The target is the 50S ribosomal protein L29 from Mycobacterium sp.

Target sequence: MSNPKVNLTKQENELIDETSEHRLNQLDADALKDLQSRLRRAREKNFSLLRRQGAARVEAEGARGAAEPANQKREDKVDVLAEALARVTARLEAVSDEE

Starting binder sequence: SIIAEKAYAIMLMLVDFFLEVLNKLSELEDDDELDEEERKKKLSSYVENLEYIYESLKENYKLWKKYSGKIDPKMERFIKAVKRILEFYKKEAQ

Here is the predicted structure of the unmutated complex.
Amino acid sequence: MSNPKVNLTKQENELIDETSEHRLNQLDADALKDLQSRLRRAREKNFSLLRRQGAARVEAEGARGAAEPANQKREDKVDVLAEALARVTARLEAVSDEE
Amino acid sequence: SIIAEKAYAIMLMLVDFFLEVLNKLSELEDDDELDEEERKKKLSSYVENLEYIYESLKENYKLWKKYSGKIDPKMERFIKAVKRILEFYKKEAQ
């Protein structure tokens, strides 16, 4: 699955590529848990940056008295990682049920 | 007063500069092609910019208060936010 609308890092692109349907179907439970952990860490990193800069941008806007655009790029990254995490979580649950 | 007007104008320019530095820090976080040394060098440069912005905001706010006889709670909250961002990235630069 491609990520044409989000400017991901190389590491983030590699993580997302690992979550395509055919690649997920090739992973055992241990590999799925590892991928899940890596996606969780990537999502939390981006979420923490979004919160940190977002708060500072709100204060800058207050001081300036003008509206500014939201941090859409960072929000898009969090969304892409959350969707990938959901796919891995679903696959892990399916593999666990087959046992 | 002219001094208060200039001090406030400088603070507004520093708000814009701070937003630009935040953009640069976000770009730095996402740049996978830098080696560790280049990343550390750029991070240090942006931290120096944050230090300048923070110190300049404090100085110009003091002047503005002195010569305007006013306070600006929104600017005070902004200066505190700049300090928090500066402290976070100073730690990252170490």
């Amino acid at each position: 699955m491609s990520n044409p609308k989000v400017n991901l890092t190389k590491q983030e692109n590699e993580l997302i590529d690992e979550t395509s349907e055919h690649r997920l179907n090739q992973l055992d439970a241990d590999a799925l848990k590892d991928l899940q952990s890596r996606l969780r860490r990537a999502r939390e990193k981006n979420f923490s940056l979004l919160r940190r800069q977002g708060a500072a941008r709100v204060e800058a806007e207050g001081a300036r008295g003008a509206a500014e655009p939201a941090n859409q790029k960072r929000e898009d990254k969090v969304d892409v990682l959350a969707e990938a995490l959901a796919r891995v979580t679903a696959r892990l649950e399916a593999v666990s049920d087959e046992e | 007063s002219i001094i208060a007007e200039k001090a406030y104008a400088i603070m507004l320019m520093l708000v814009d500069f701070f937003l630009e530095v935040l953009n640069k820090l976000s770009e730095l976080e996402d740049d996978d092609e830098l080696d560790e040394e280049e990343r550390k060098k750029k991070l240090s440069s942006y931290v120096e910019n944050l230090e300048y912005i923070y110190e300049s905001l404090k100085e110009n706010y003091k002047l503005w208060k002195k010569y305007s006889g006013k306070i600006d709670p929104k600017m005070e909250r902004f200066i505190k936010a700049v300090k928090r961002i500066l402290e976070f990235y100073k730690k990252e630069a170490q």

All structures and binding effects here are computed rather than measured, and the predictions may be mistaken.

## Mutant 1: V15F and D32S

Together, V15F and D32S are predicted to diminish binding relative to the starting design, the first incumbent. In the binder, V15 on helix 1 rests against target A60 and R64, while loop residue D32 hydrogen-bonds to target T9 and the backbone of K10 and Q11. The mutant cannot be placed reliably. The ring may crowd a tight site, or serine may fall short of the loop's partners, but the effects cannot be separated.

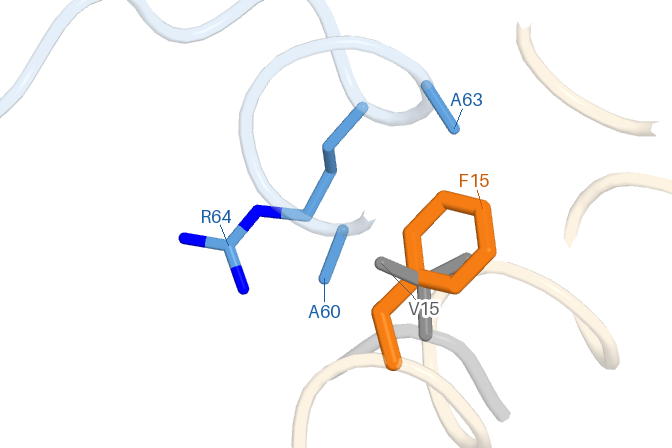
V15F near target A60, A63 and R64, with the old side chain gray, the new one orange and target residues blue. Throughout, dashed lines are the polar contacts of just the one model drawn; the text counts only contacts that most of the models share.

## Mutant 2: K74R

K74R, on the binder's helix 3, is predicted to be harmless. Lysine and arginine both lie against target G62, so one long, positive side chain seems to serve as well as the other. The incumbent stays.

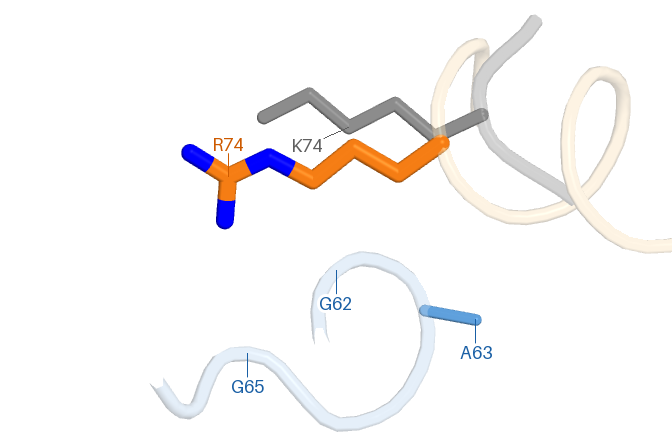
K74R beside target G62, A63 and G65.

## Mutant 3: L12A

Predicted binding is essentially unchanged by L12A. This helix 1 leucine only grazes target A63 and R64, and alanine makes no lasting contact. Binder L19 now reaches target R64, and binder L22 gains a backbone hydrogen bond to target R57. The leucine appears dispensable, but removing it brings no advantage, so it remains.

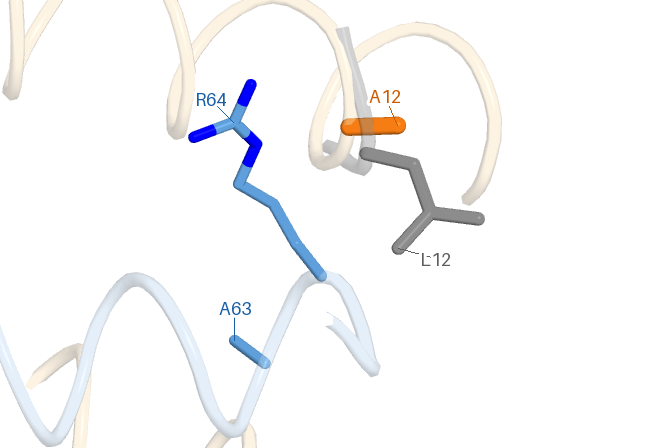
L12A with target A63 and R64.

## Mutant 4: A81Q

The helix 3 substitution A81Q is also predicted to be harmless. Alanine touches target E59, and glutamine extends the contact to A55 and A56. There is apparently room for a longer side chain, though filling it earns nothing, and the incumbent stands.

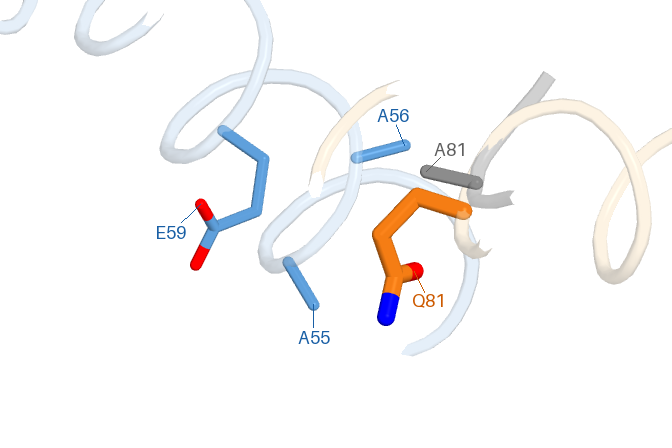
A81Q alongside target A55, A56 and E59.

## Mutant 5: D30I and K74S

Combining D30I with K74S is predicted to diminish binding sharply. Binder D30, on helix 1, touches target T9 and forms salt bridges with target R74 and K77, despite the like charge of target E12 nearby. Isoleucine cannot form those bridges, and serine shortens the side chain that meets target G62. No dependable complex emerges, and this pair alone cannot show which change matters. Neither is kept.

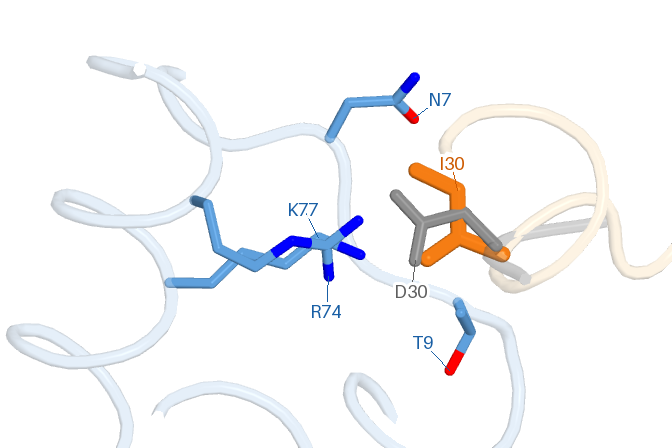
D30I laid onto the earlier design's pose, with target N7, T9, R74 and K77.

## Mutant 6: D30A

D30A alone is predicted to be very harmful. Without the carboxylate that pairs with target R74 and K77, the binder has no convincing placement. Alanine suits a helix and adds no bulk, so the lost charge is the likely cause. That loss could also suffice to explain mutant 5. Aspartate stays.

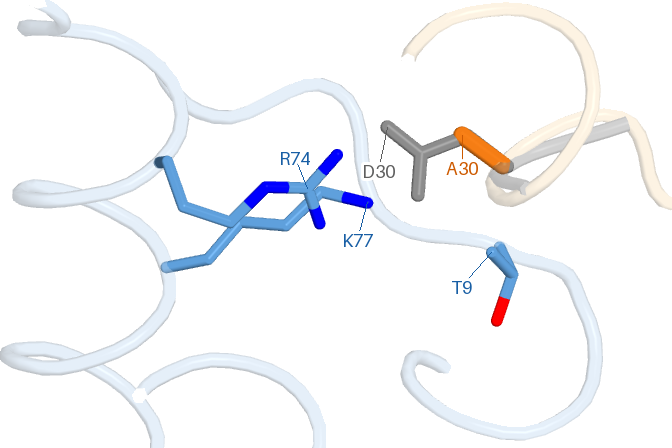
D30A laid onto the earlier design's pose, near target T9, R74 and K77.

## Mutant 7: L22W

L22W is predicted to diminish binding severely and is discarded. The helix 1 leucine nestles against target Q53 and R57, with a backbone hydrogen bond to Q53. With tryptophan, the binding geometry becomes uncertain, probably because the broad, rigid ring does not fit between closely set helices.

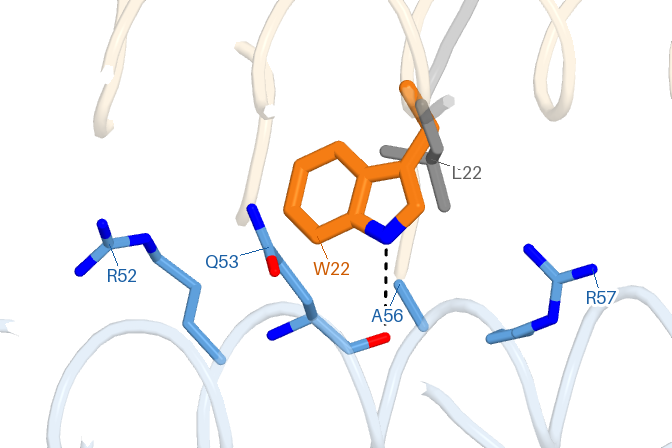
L22W among target R52, Q53, A56 and R57.

## Mutant 8: D32Y

In the binder's loop, D32Y is predicted to be harmless. Tyrosine gives up aspartate's hydrogen bonds but lies along the same target residues, T9, K10 and Q11, while binder E29 gains a backbone hydrogen bond to target K45. Surface contact seems able to replace the polar bonds, so this position need not be acidic. The incumbent is unchanged.

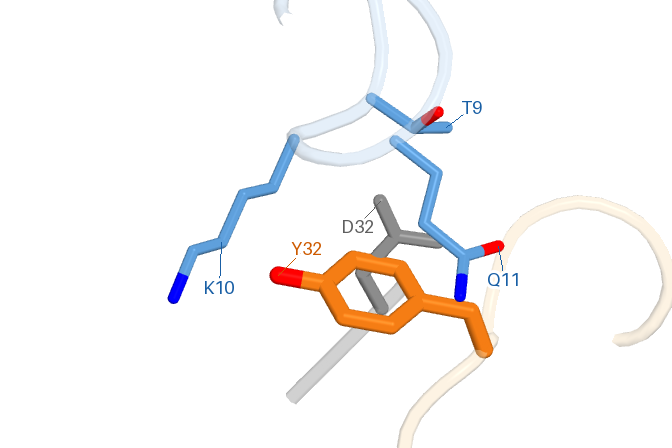
D32Y next to target T9, K10 and Q11.

## Mutant 9: E29A

A large loss of binding is predicted for E29A, which is dropped. On helix 1, the glutamate leans against target K45 and L49, and the alanine mutant finds no reliable orientation. Although E29 forms no salt bridge in the incumbent, both its length and its negative charge near a basic surface may matter.

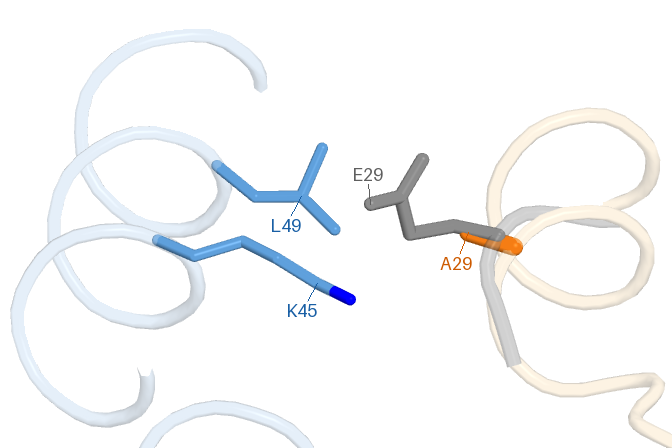
E29A laid onto the earlier design's pose, with target K45 and L49.

## Mutant 10: F88D

F88D is predicted to boost binding, and this mutant becomes the incumbent. Phenylalanine on helix 3 simply rests against target R52, whereas aspartate keeps the contact and adds a salt bridge. Binder E92 now bridges to R52 too. Meanwhile, binder I85 moves its contact from target R52 to Q53, and binder Y89 loses its hydrogen bond to R52. Two carboxylates around the arginine plausibly outweigh those losses.

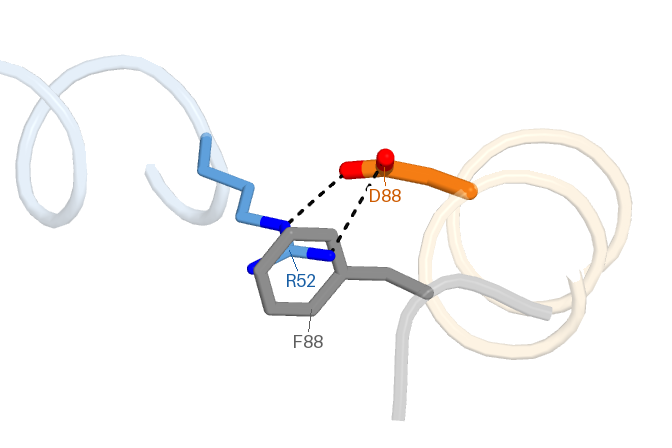
F88D facing target R52.

## Mutant 11: D30S and K74R

The pairing of D30S and K74R is predicted to be very harmful, and is not carried forward. The complex is too uncertain to reveal new contacts. Since K74R was tolerated alone in the starting design, suspicion falls on D30S: a hydroxyl is polar, but cannot reproduce aspartate's salt bridges to target R74 and K77.

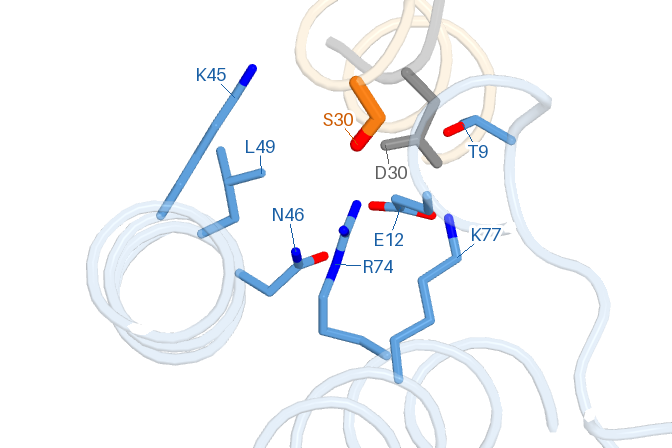
D30S with target T9, E12, K45, N46, L49, R74 and K77.

## Mutant 12: D88N and E92R

D88N with E92R is predicted to diminish binding greatly, so both acids stay. In the incumbent, each forms a salt bridge from helix 3 to target R52. The mutant neutralizes one and reverses the other, leaving no credible bound arrangement. Lost attraction and new repulsion are likely explanations, though their shares are unknown.

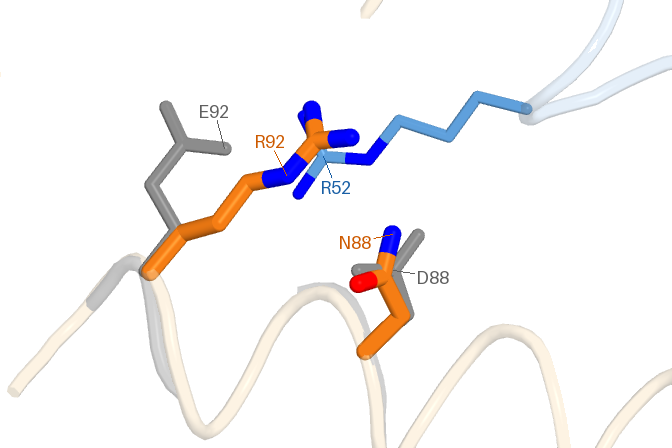
D88N and E92R laid onto the earlier design's pose, around target R52.

## Mutant 13: D32E and I85M

Made together, D32E and I85M are predicted to be helpful, and both enter the new incumbent. In the loop, glutamate still touches target Q11 but trades aspartate's hydrogen bond to that residue's backbone for a salt bridge with target K45. On helix 3, isoleucine's contact with target Q53 gives way to methionine's with R52 and A56. Greater reach and flexibility may help at either site, and neither substitution can claim the credit alone.

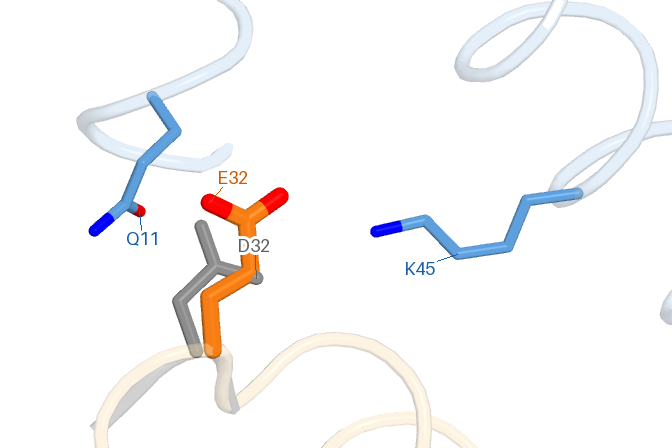
D32E near target Q11 and K45, with the old binder laid onto the new pose.

## Mutant 14: D88E

D88E is predicted to be harmless. Glutamate preserves the contact and salt bridge with target R52, which also gains binder E29 as a partner. Charge appears to matter more than length at binder position 88, and the incumbent keeps aspartate.

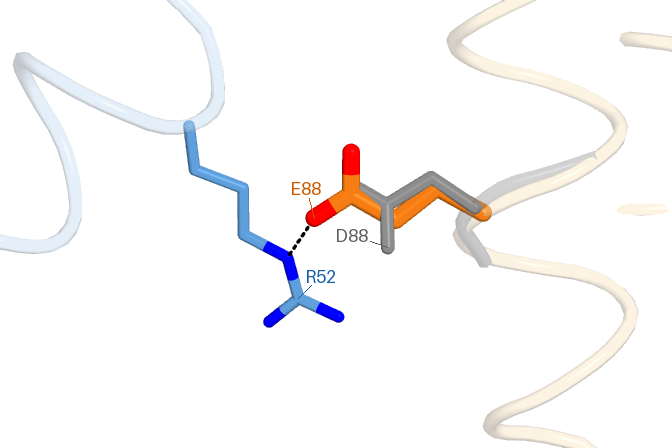
D88E beside target R52.

## Mutant 15: K74Q

K74Q is predicted to diminish binding and is set aside. The binder shifts, with glutamine meeting target A86 and R87 instead of G62. Binder L12 and V15 lose touch with target R64, as does binder E32 with target Q11. Given the tolerance for arginine, positive charge may help maintain the binder's position, although the contact with glycine does not explain how.

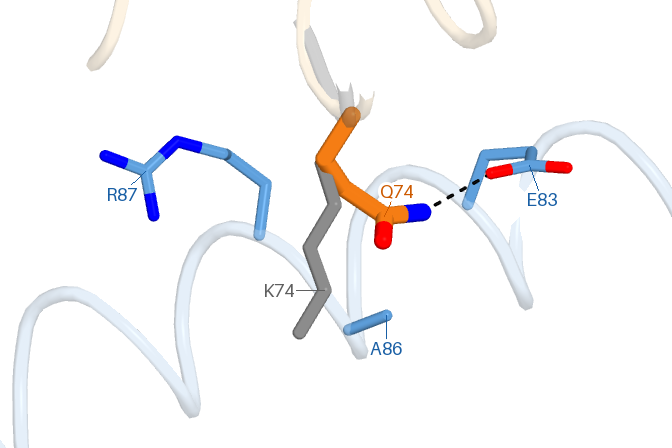
K74Q with target E83, A86 and R87, the old binder laid onto the new pose.

## Mutant 16: S26P

The substitution S26P is predicted to be severely harmful. In the incumbent, this helix 1 serine hydrogen-bonds to target Q53, while the mutant has no well-defined docking position. Proline removes the hydroxyl and probably distorts the helix between the sensitive binder residues L22, E29 and D30. Serine is retained.

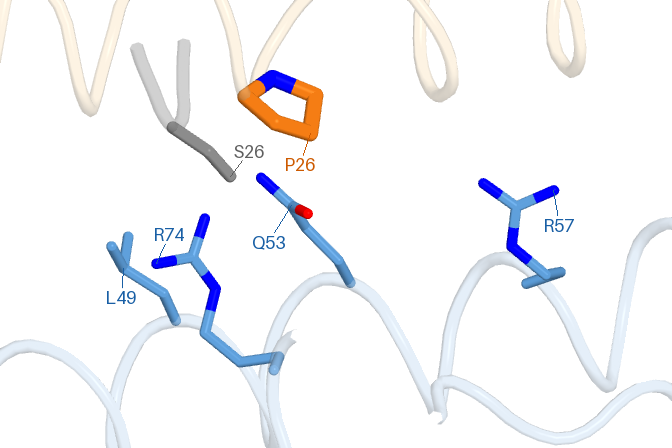
S26P near target L49, Q53, R57 and R74.

## Mutant 17: Y89F

Y89F is predicted to be harmful, leaving the incumbent in place. On helix 3, either ring lies against target R52, but phenylalanine lacks the hydroxyl for tyrosine's hydrogen bond to target Q53. Binder D88 also loses its close packing with R52. A new contact and hydrogen bond between binder E32 and target T9 apparently fail to compensate.

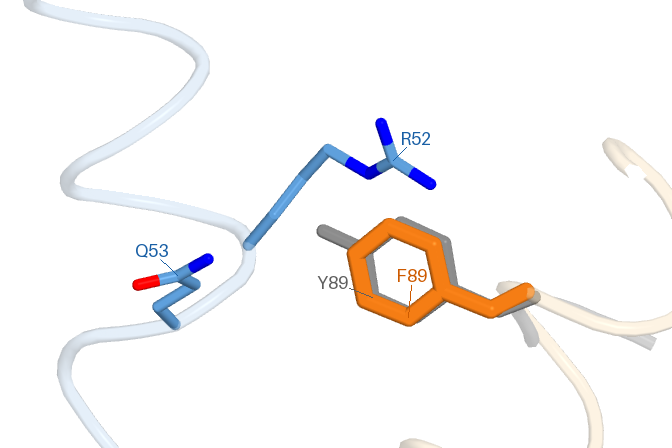
Y89F with target R52 and Q53.

## Mutant 18: D30E

D30E is predicted to boost binding substantially and becomes the incumbent. The aspartate by now bridges to target K45 and K77. Glutamate bridges to target R74 and K77 and adds contact with L49, while still touching T9 and lying near E12. Binder S26 also meets target L49, and binder E29 exchanges its packing against target K45 for a salt bridge with R52. The extra methylene seems to position the charge better while preserving what alanine, serine and isoleucine remove.

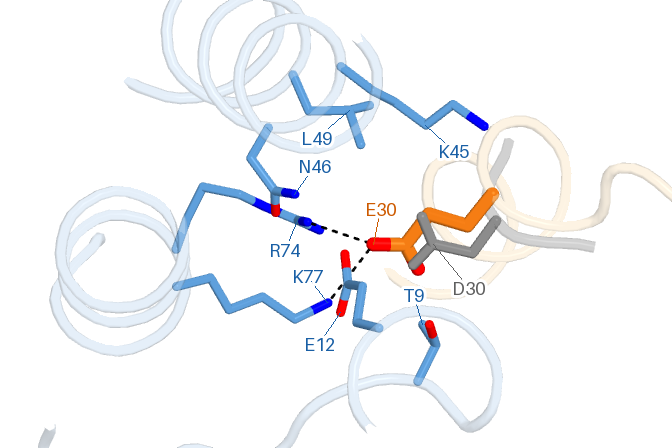
D30E among target T9, E12, K45, N46, L49, R74 and K77.

## The resulting design

The best design overall is mutant 18, carrying D30E, D32E, I85M and F88D. It is predicted to bind far better than the starting design, with a confidently modelled interface.

Final binder sequence: SIIAEKAYAIMLMLVDFFLEVLNKLSELEEDEELDEEERKKKLSSYVENLEYIYESLKENYKLWKKYSGKIDPKMERFIKAVKRMLEDYKKEAQ

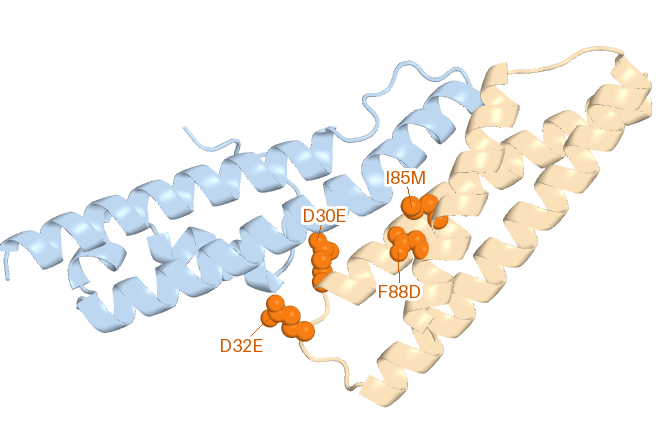
The whole final complex, with the target pale blue, the binder pale orange and side chains that differ from the start as orange spheres.

## What this target wants

The predictions favor acidic side chains facing the target's basic residues. Binder position 30 does best with glutamate, reaching target R74 and K77. Target R52 favors a cluster of acids: binder E29, E92 and either aspartate or glutamate at 88. Binder E32 adds a bridge to target K45, though its benefit is seen only together with M85, which lies against target R52 and A56.

Along the target surface from Q53 to R64, the models favor keeping leucine at binder position 22 and hydrogen-bonding tyrosine at 89. Binder V15, F18, L19, M75 and F78 supply further nonpolar contact, and D16 and R77 pair with target R64 and E59 respectively, but none of these is tested alone. Binder position 74 does best with lysine or arginine, while 12, 32 and 81 tolerate some variation.

The predictions argue against uncharged residues at binder position 30, alanine at 29, tryptophan at 22, proline at 26, glutamine at 74, phenylalanine at 89, and replacing the acids at 88 and 92 with a neutral and a positive residue.